# An antibody Fv against the MPN domain of Rxyl_1530

The target is the MPN domain of the UPF0758 protein Rxyl_1530 from Rubrobacter xylanophilus.

Target sequence: VISSPADVDGLLRGRIANLDREHFVVVLLNTKNEVIEAPTISVGTLSSSLVHPREVFKPAIRASAASVVLAHNHPSGRVEPSREDREVTGRVAEAGGIIGIEVLDHVIVGEGYFSMKEHGML

Starting Fv, numbered sequentially along each chain: VH: EVQLVESGAEVKKPGSSVKVSCKASGYNFKKYILHWVRQAPGQGLEWMGGIAPIFDIDYYAQKFQGRVTITADESTSTAYMELSSLRSEDTAVYYCARSANYRYYQFDVWGQGTTVTVSS VL: QSALTQPASVSGSLGQSVTISCTGTSSDIRGLKYVSWYQQHPGKAPNLMIYEDKRQSGVSNRFSGSKSGNTASLTISGLQAEDEADYYCSSANENNQAVFGGGTKLTVL

Here is the predicted structure of the unmutated complex.
Amino acid sequence: VISSPADVDGLLRGRIANLDREHFVVVLLNTKNEVIEAPTISVGTLSSSLVHPREVFKPAIRASAASVVLAHNHPSGRVEPSREDREVTGRVAEAGGIIGIEVLDHVIVGEGYFSMKEHGML
Amino acid sequence: EVQLVESGAEVKKPGSSVKVSCKASGYNFKKYILHWVRQAPGQGLEWMGGIAPIFDIDYYAQKFQGRVTITADESTSTAYMELSSLRSEDTAVYYCARSANYRYYQFDVWGQGTTVTVSS
Amino acid sequence: QSALTQPASVSGSLGQSVTISCTGTSSDIRGLKYVSWYQQHPGKAPNLMIYEDKRQSGVSNRFSGSKSGNTASLTISGLQAEDEADYYCSSANENNQAVFGGGTKLTVL
């Protein structure tokens, strides 16, 4: 069950926190906020060309997800979002609103974690 | 007025393909999902797949995977369904239908239907 | 065979009530998700009547939907001649794909 950004961090830290390239992961949640699946969507510098809403929502639709949480790492370990991170988040969240699958947060995992939702960026 | 208007009836030979259009008007095309549902003579309704035009997100029933392609042209507010390798069993009325921009399949507006007849 | 089972036909007299059932019958349909009901008159496109437990705008309050376990029901009270039509239920399967029941022909006696 995912109830906080810390739960996302705990789920993904061992998987992506120390990787040497950016890994963008989508955590697929059911109506009870249980994790259905957490596929990696892209590897490489986060940009709108590498993270297209289609790539996020196609697996979410197929899994009957009620909501999603976005997550990625920075190779530096720093967790502050870049301008590109915020732009991608906005585009994916807008698409989610249209399709009916809410984007609950975007969590950056590294030396600690950063929740865009907790910082008013979502 | 929200409308979905489909292209005209088609008569096709086995082995060929058909492409049916669905022109939407009266609403924001990018904000809704368009679906294709067919009905063989005297039979029930069968969902084939859908598309979310805003990000070109297409999605198919397992039975039709590999034979159907659904596309959309935002500039003309038109969706297309192409069904290949036609067989006599594909004779049906093909409807386009939209769902609200929620994750539920609630087909609130339907096209008039396109009759496709596959005969040798 | 459809993963949603409906009776092939039901009948009722003017002014009476009828109930049309829709039961999930395969492992791909568990607990019936996003159930909707459609009315189809001959030669016409289907028309959305009920989605979950709500009526579509413009639909008479004589129509109501309910669900218990793996069975959904459409109830039509105060039957009128115009209610004679085919009725379809739909649900989402385990892969979030729409599935329709086989349809029920309602005859008003």

Every structure and outcome here is a computed prediction, and none comes from a measurement.

## CDR-H2 and the light-chain loops

The first mutant is heavy-chain A52V/light-chain N95K. The starting Fv cannot be placed reliably on the target, so neither old residue has assignable contacts. The mutant ranks higher and becomes the current lead. Heavy-chain V52 grazes target I61 and I99, and light-chain K95 makes a backbone hydrogen bond to target S64. Valine may offer the isoleucines more nonpolar surface, though either substitution could explain the gain.

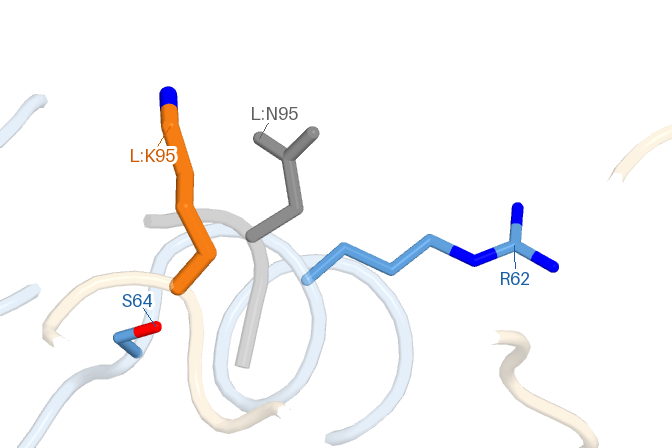
Light-chain N95K near target R62 and S64, with the old side chain gray, the new one orange and target residues blue. These views use one predicted model apiece and draw its polar contacts as dashes; the text follows the consensus of the predictions, so the two can differ.

Heavy-chain I57D/light-chain L32R puts charges at two hydrophobic positions. Heavy-chain I57 lies against target R54, F57, K58 and I61, while light-chain L32 has no persistent partner. Predicted affinity is far lower, and the Fv loses its defined placement. Aspartate is probably a poor match for the nonpolar surface of target F57 and I61, despite the basic residues nearby, but the arginine may contribute too.

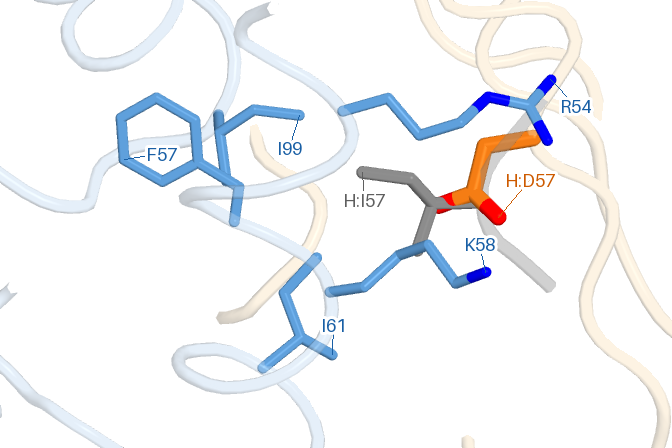
Heavy-chain I57D with target R54, F57, K58, I61 and I99.

## CDR-H3 and the neighboring loops

In heavy-chain K30F/Y102L, the old K30 has no lasting contact. Y102 rests against target I61 and I101, hydrogen-bonds to the backbone of target A65, and pairs its own backbone with that of target I99. The mutant underperforms in silico and yields no reliable binding geometry. Leucine cannot reproduce a tyrosine's side-chain hydrogen bond, but its effect cannot be separated from that of the phenylalanine.

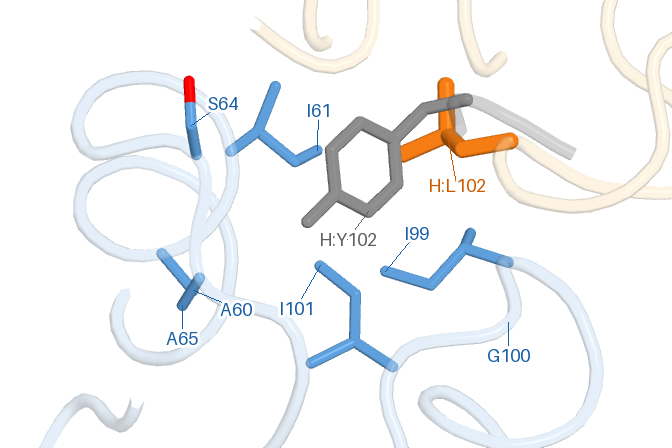
Heavy-chain Y102L with target I61, A65, I99 and I101.

Next comes heavy-chain I54T/F55Y. I54 does not engage the target, whereas F55 contacts target P53, R54, A95 and I99 and has a backbone hydrogen bond to R54. The predicted effect is about neutral, and the current lead stays. T54 is also unengaged, and Y55 keeps only target P53 and A95. The contacts do not explain why those losses cost so little.

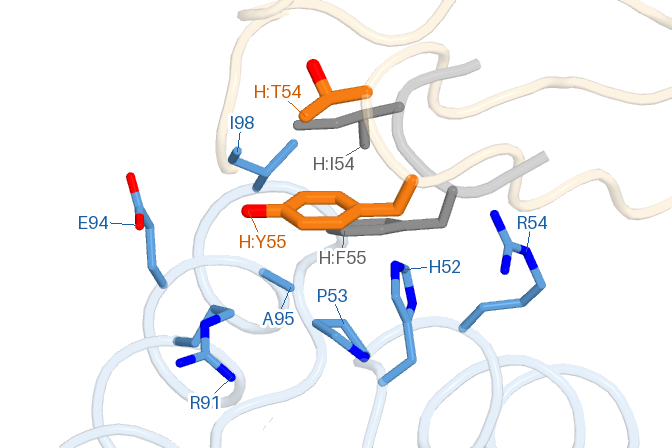
Heavy-chain I54T/F55Y near target P53, R54, E94, A95 and I98.

Heavy-chain I54L/R103E changes the same unengaged isoleucine and an arginine that hydrogen-bonds to the backbone of target G100. The pair is computed to be unfavorable, and no dependable pose emerges. Glutamate cannot donate a hydrogen bond to a backbone carbonyl as arginine can, and it reverses the charge. Either could matter, as could the leucine.

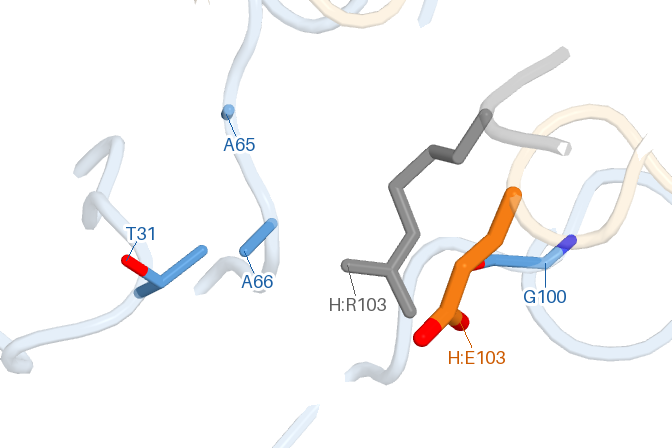
Heavy-chain R103E with target T31, A65, A66 and G100.

Heavy-chain Y102G/light-chain N96V removes the ring lying on target I61 and I101 and replaces an asparagine that touches target S64. This mutant outperforms the current lead in silico and takes its place. The Fv shifts: heavy-chain G102 forms a backbone-to-backbone hydrogen bond with target I98, and light-chain V96 meets target I99 and I101. Heavy-chain K31 gains a salt bridge to target E94, and heavy-chain I33 and V52 reach target I98.

In exchange, heavy-chain D56 loses its backbone hydrogen bond to target R54, heavy-chain I57 leaves target I61, and heavy-chain D58 loses a salt bridge to target R62. Glycine plausibly lets the loop settle differently while valine covers the nonpolar patch the tyrosine vacates, though neither is tested alone.

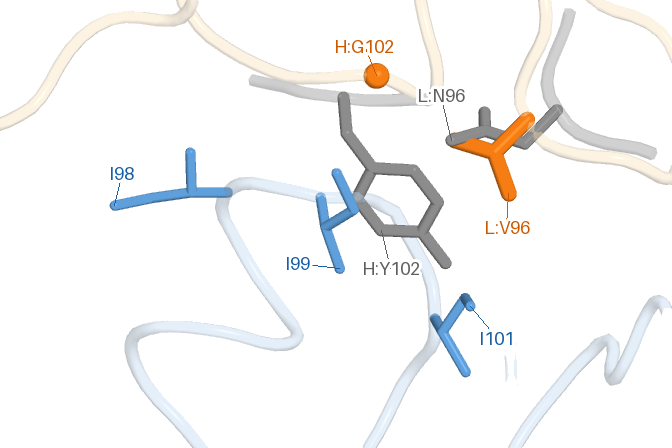
Heavy-chain Y102G/light-chain N96V with target I98, I99 and I101, the old binder laid onto the new pose.

Heavy-chain I54G, on its own, removes a side chain with no steady partner. Predicted affinity is higher, and the substitution is kept. G54 makes no lasting contact either, so the benefit is presumably indirect, perhaps an easier backbone turn in CDR-H2.

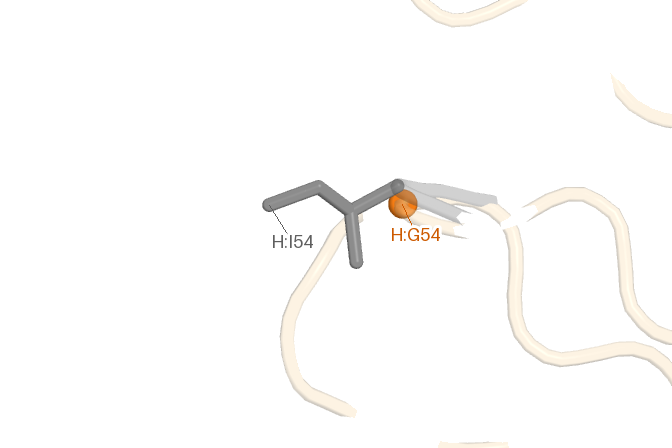
Heavy-chain I54G, with no target residue near enough to be drawn.

## Around target I98 and I99

Heavy-chain V52Y/Y59W enlarges two contact residues: V52 sits against target I98 and I99, and Y59 against target I61 and I99. The mutant ranks lower. Both new rings keep those partners, Y52 adds target A95, and heavy-chain F55 reaches target H52. The added contacts do not account for the decline; the extra bulk may strain the fit.

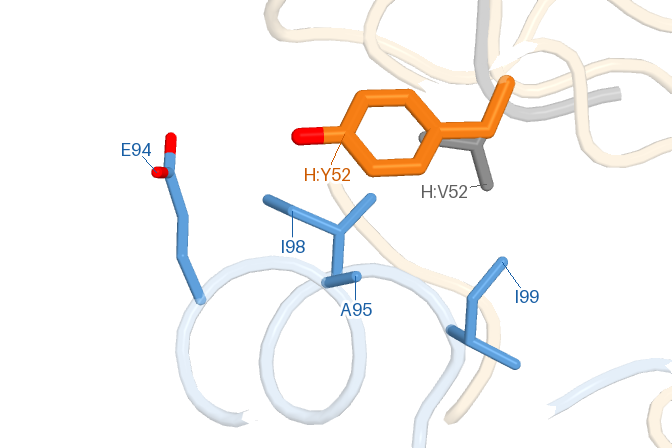
Heavy-chain V52Y with target E94, A95, I98 and I99.

Heavy-chain K30G/N101P replaces a lysine without a stable contact and an asparagine that only brushes target G97 and I98. The predicted effect is positive, and both substitutions carry forward. P101 nestles against target I98, and heavy-chain G102 adds a backbone-to-backbone hydrogen bond with target G97, although heavy-chain D56 loses its salt bridge to target R54. Proline may hold CDR-H3 in a shape suited to backbone pairing, but the share due to K30G is unknown.

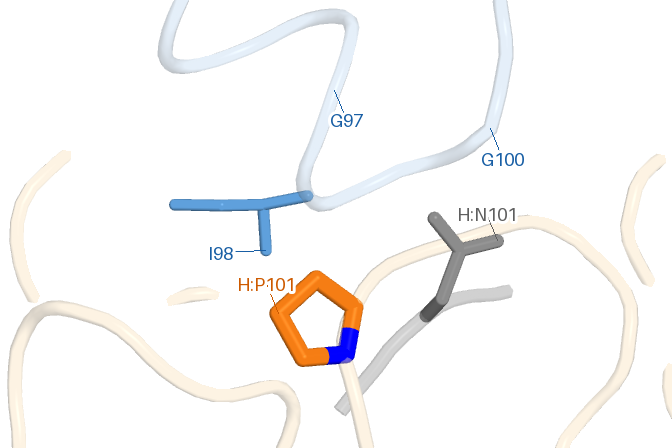
Heavy-chain N101P with target G97, I98 and G100.

Heavy-chain I33V/L34M/Y104P comes together with light-chain Q97M. Of the old residues, only I33 has a steady partner, target I98. The combination is computed to be favorable and becomes the current lead. Heavy-chain V33 retains target I98, heavy-chain P104 skims target I99, and light-chain M97 lightly touches target I61. Heavy-chain R103 no longer rests on target G100. These small contact changes offer no clear explanation, and loop shape or packing within the Fv may matter more.

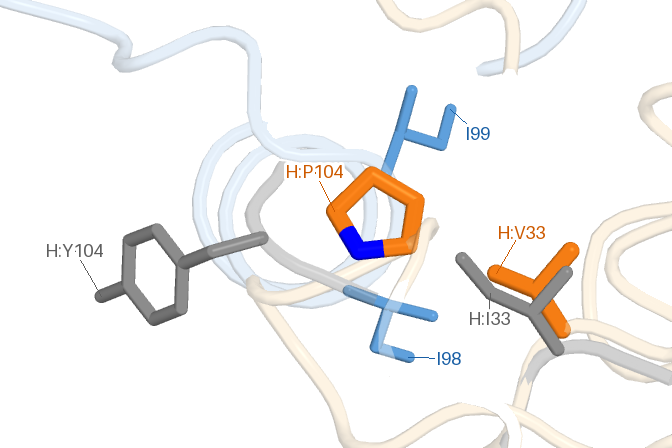
Heavy-chain I33V/Y104P with target I98 and I99.

## CDR-L3 and target T31

Light-chain E94T shortens a residue that leans on target T31. Predicted affinity is essentially unchanged, and the substitution is not adopted. T94 makes only glancing contact with target T31 and A65, while heavy-chain Y59 gains contact with target I99 and heavy-chain I57 loses it. The glutamate's charge appears dispensable here.

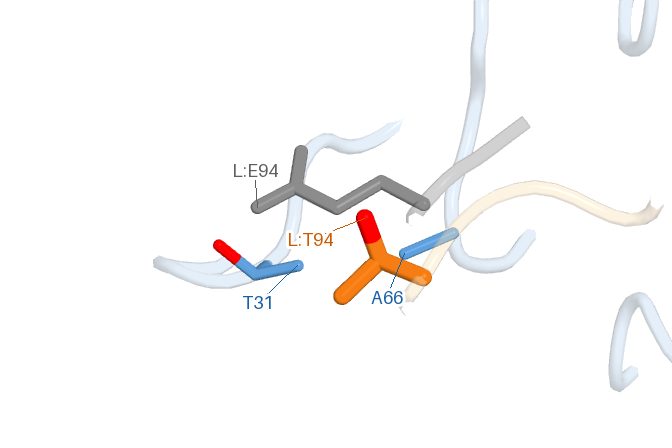
Light-chain E94T with target T31 and A66.

Heavy-chain R103E/light-chain E94T repeats that substitution beside target T31 and changes an arginine that now has no persistent contact. The predicted effect is negative. Light-chain T94 touches target T31 and heavy-chain E103 finds no partner. Heavy-chain I57 again leaves target I99, and heavy-chain G102 loses its backbone bond to target I98. Since E94T alone is neutral, R103E is the likely cause, possibly because the reversed charge disturbs the adjacent backbone pairing.

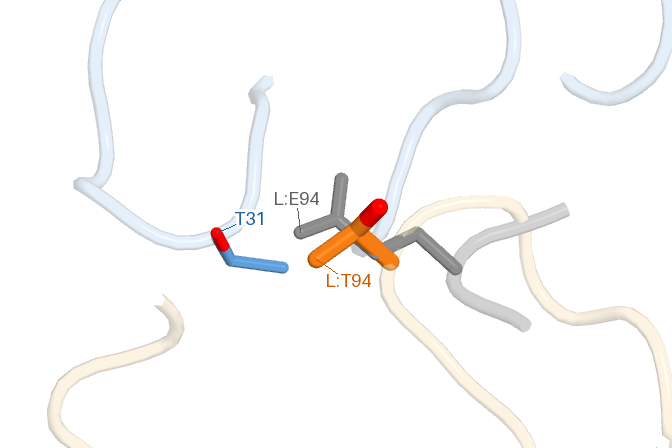
Light-chain E94T beside target T31.

## Heavy-chain loops on the target helices

Heavy-chain I57Y puts an aromatic ring where isoleucine contacts target P53, R54, F57 and I99. The mutant ranks far lower, and the complex no longer has a trustworthy pose. This single substitution shows how sensitive the position is in the predictions. Taken with the I57D mutant, it suggests a site suited to a compact aliphatic side chain.

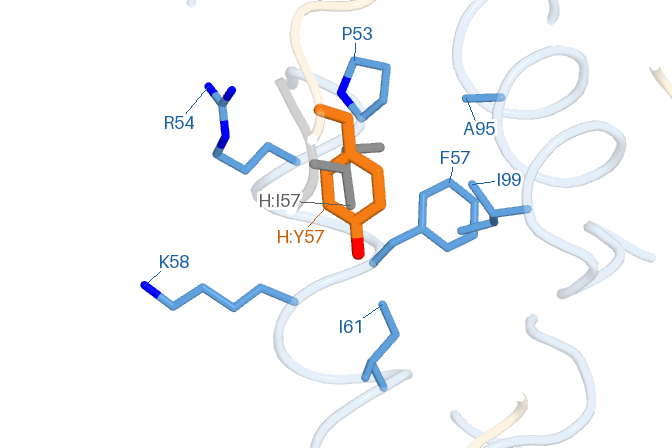
Heavy-chain I57Y with target P53, R54, F57, K58 and I99.

In heavy-chain V52L/light-chain R30K, the valine starts against target I98 and I99, and the arginine against target T31. Predicted affinity is lower. Heavy-chain L52 adds target A95, but heavy-chain K31, V33 and F55 all lose target I98. Light-chain K30 has no stable contact, while light-chain E94 gains a backbone hydrogen bond to target S64. As with V52Y, a larger side chain may fit less well, here by displacing its neighbors, although losing the arginine could also count.

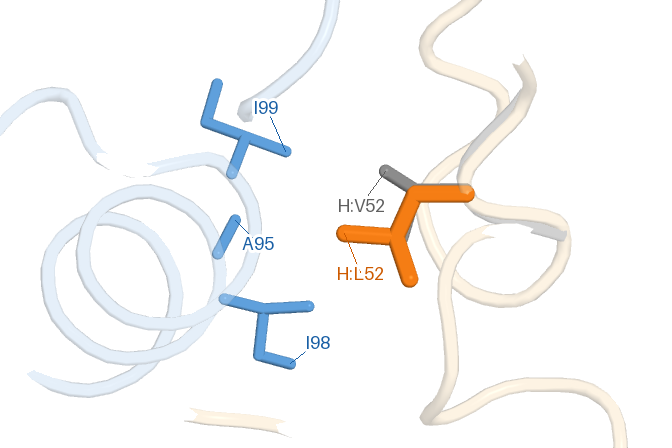
Heavy-chain V52L with target A95, I98 and I99.

Heavy-chain S99T/G102K is combined with light-chain Q56E/K95N. Heavy-chain G102 pairs with the backbone of target G97 and I98, light-chain K95 touches target S64, and the other two have no steady partners. The mutant underperforms in silico. Heavy-chain K102 merely grazes target G97, without the backbone bonds. Heavy-chain K31 leaves target I98, and heavy-chain P104 gains target G100. Light-chain N95 still touches target S64 and hydrogen-bonds to it, so the lost glycine is the likeliest explanation, though it is not isolated.

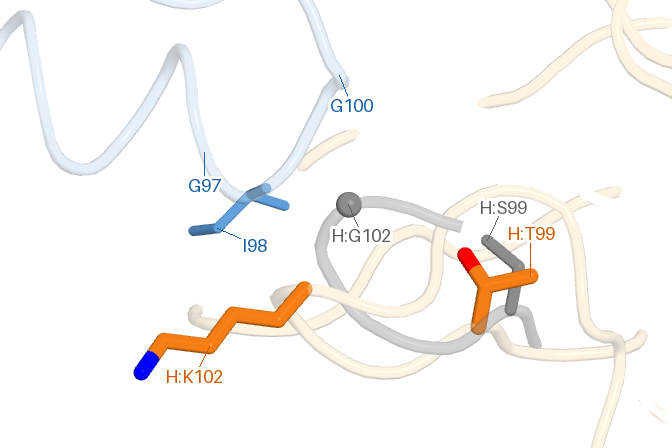
Heavy-chain S99T/G102K with target G97, I98 and G100.

Heavy-chain F55I/D56E alters adjacent CDR-H2 residues. F55 covers target P53, E94, A95 and I98, and D56 holds target R54 in the current lead through a salt bridge and a backbone hydrogen bond. The pair is computed to be strongly unfavorable. I55 reaches only target P53 and A95, and E56 scarcely meets target R54. Heavy-chain K31 also loses target I98, and heavy-chain I57 loses target P53. Isoleucine probably lacks the ring's reach, and the longer acid may misplace its carboxylate.

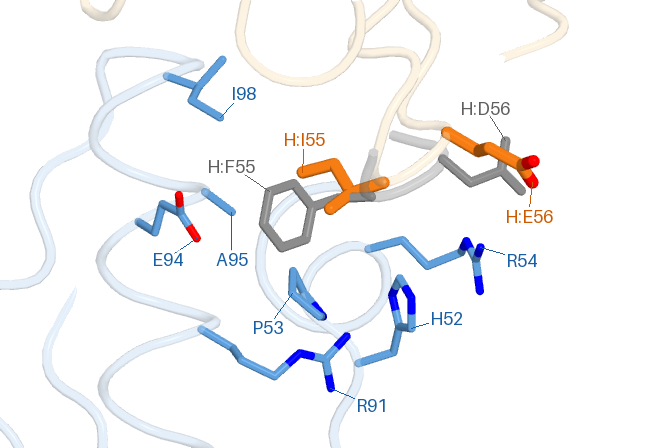
Heavy-chain F55I/D56E with target P53, R54, E94, A95 and I98.

In heavy-chain K31M/G102A, the old lysine forms a salt bridge with target E94 and lies along target I98, while the glycine bonds to the backbone of target G97 and I98. Predicted affinity is far lower. The pose moves: M31 keeps target I98 without the salt bridge, and A102 only brushes target S64 and G100.

Heavy-chain V33 and V52 lose target I98, and V52 also loses target I99. Heavy-chain F55 gains target I99, heavy-chain I57 gains target K58, and heavy-chain Y59 hydrogen-bonds to that lysine's backbone, but these do not compensate. Even a methyl group may obstruct the backbone pairing, and the missing charge could add to the loss.

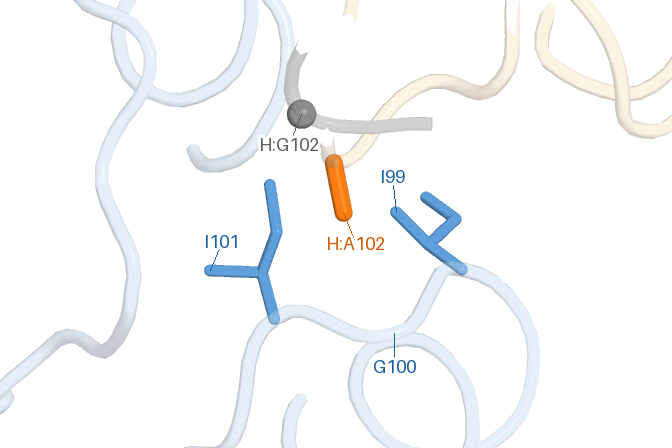
Heavy-chain G102A with target I99, G100 and I101, the old binder laid onto the new pose.

## The whole interface

The best design is the lead formed by adding heavy-chain I33V/L34M/Y104P and light-chain Q97M. In all, it carries heavy-chain K30G/I33V/L34M/A52V/I54G/N101P/Y102G/Y104P and light-chain N95K/N96V/Q97M. It ranks far higher than the start, and its interface is predicted with confidence.

Final Fv: VH: EVQLVESGAEVKKPGSSVKVSCKASGYNFGKYVMHWVRQAPGQGLEWMGGIVPGFDIDYYAQKFQGRVTITADESTSTAYMELSSLRSEDTAVYYCARSAPGRPYQFDVWGQGTTVTVSS VL: QSALTQPASVSGSLGQSVTISCTGTSSDIRGLKYVSWYQQHPGKAPNLMIYEDKRQSGVSNRFSGSKSGNTASLTISGLQAEDEADYYCSSANEKVMAVFGGGTKLTVL

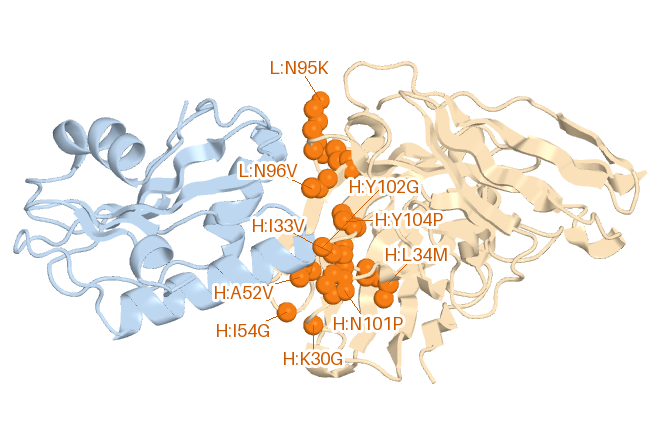
The whole final complex, with the target pale blue, the binder pale orange and side chains that differ from the start as orange spheres.

The predictions favor close-fitting nonpolar cover of the target helices. Heavy-chain V33 and V52 supply small branched side chains at target I98, heavy-chain F55 spreads a ring from target P53 to I98, and heavy-chain I57 fits against target F57 and I99. Heavy-chain Y59 and light-chain V96 extend the patch to target I61 and I101, respectively. In CDR-H3, the favored arrangement is P101 followed by G102, whose backbone pairs with target G97 and I98.

Around this core, the predictions favor complementary charges: heavy-chain K31 for target E94, heavy-chain D56 for target R54, and heavy-chain D58 for target R54 and K58. At the edge, light-chain R30 and E94 meet target T31 and light-chain K95 meets target S64, with threonine tolerated at light-chain 94.

The clearest things to avoid are tyrosine at heavy-chain 57 and glutamate at heavy-chain 103. Combined mutants also argue against aspartate at heavy-chain 57, residues larger than valine at heavy-chain 52, a side chain at heavy-chain 102, and replacing the heavy-chain F55 and D56 pair, even when hydrophobicity and charge are preserved.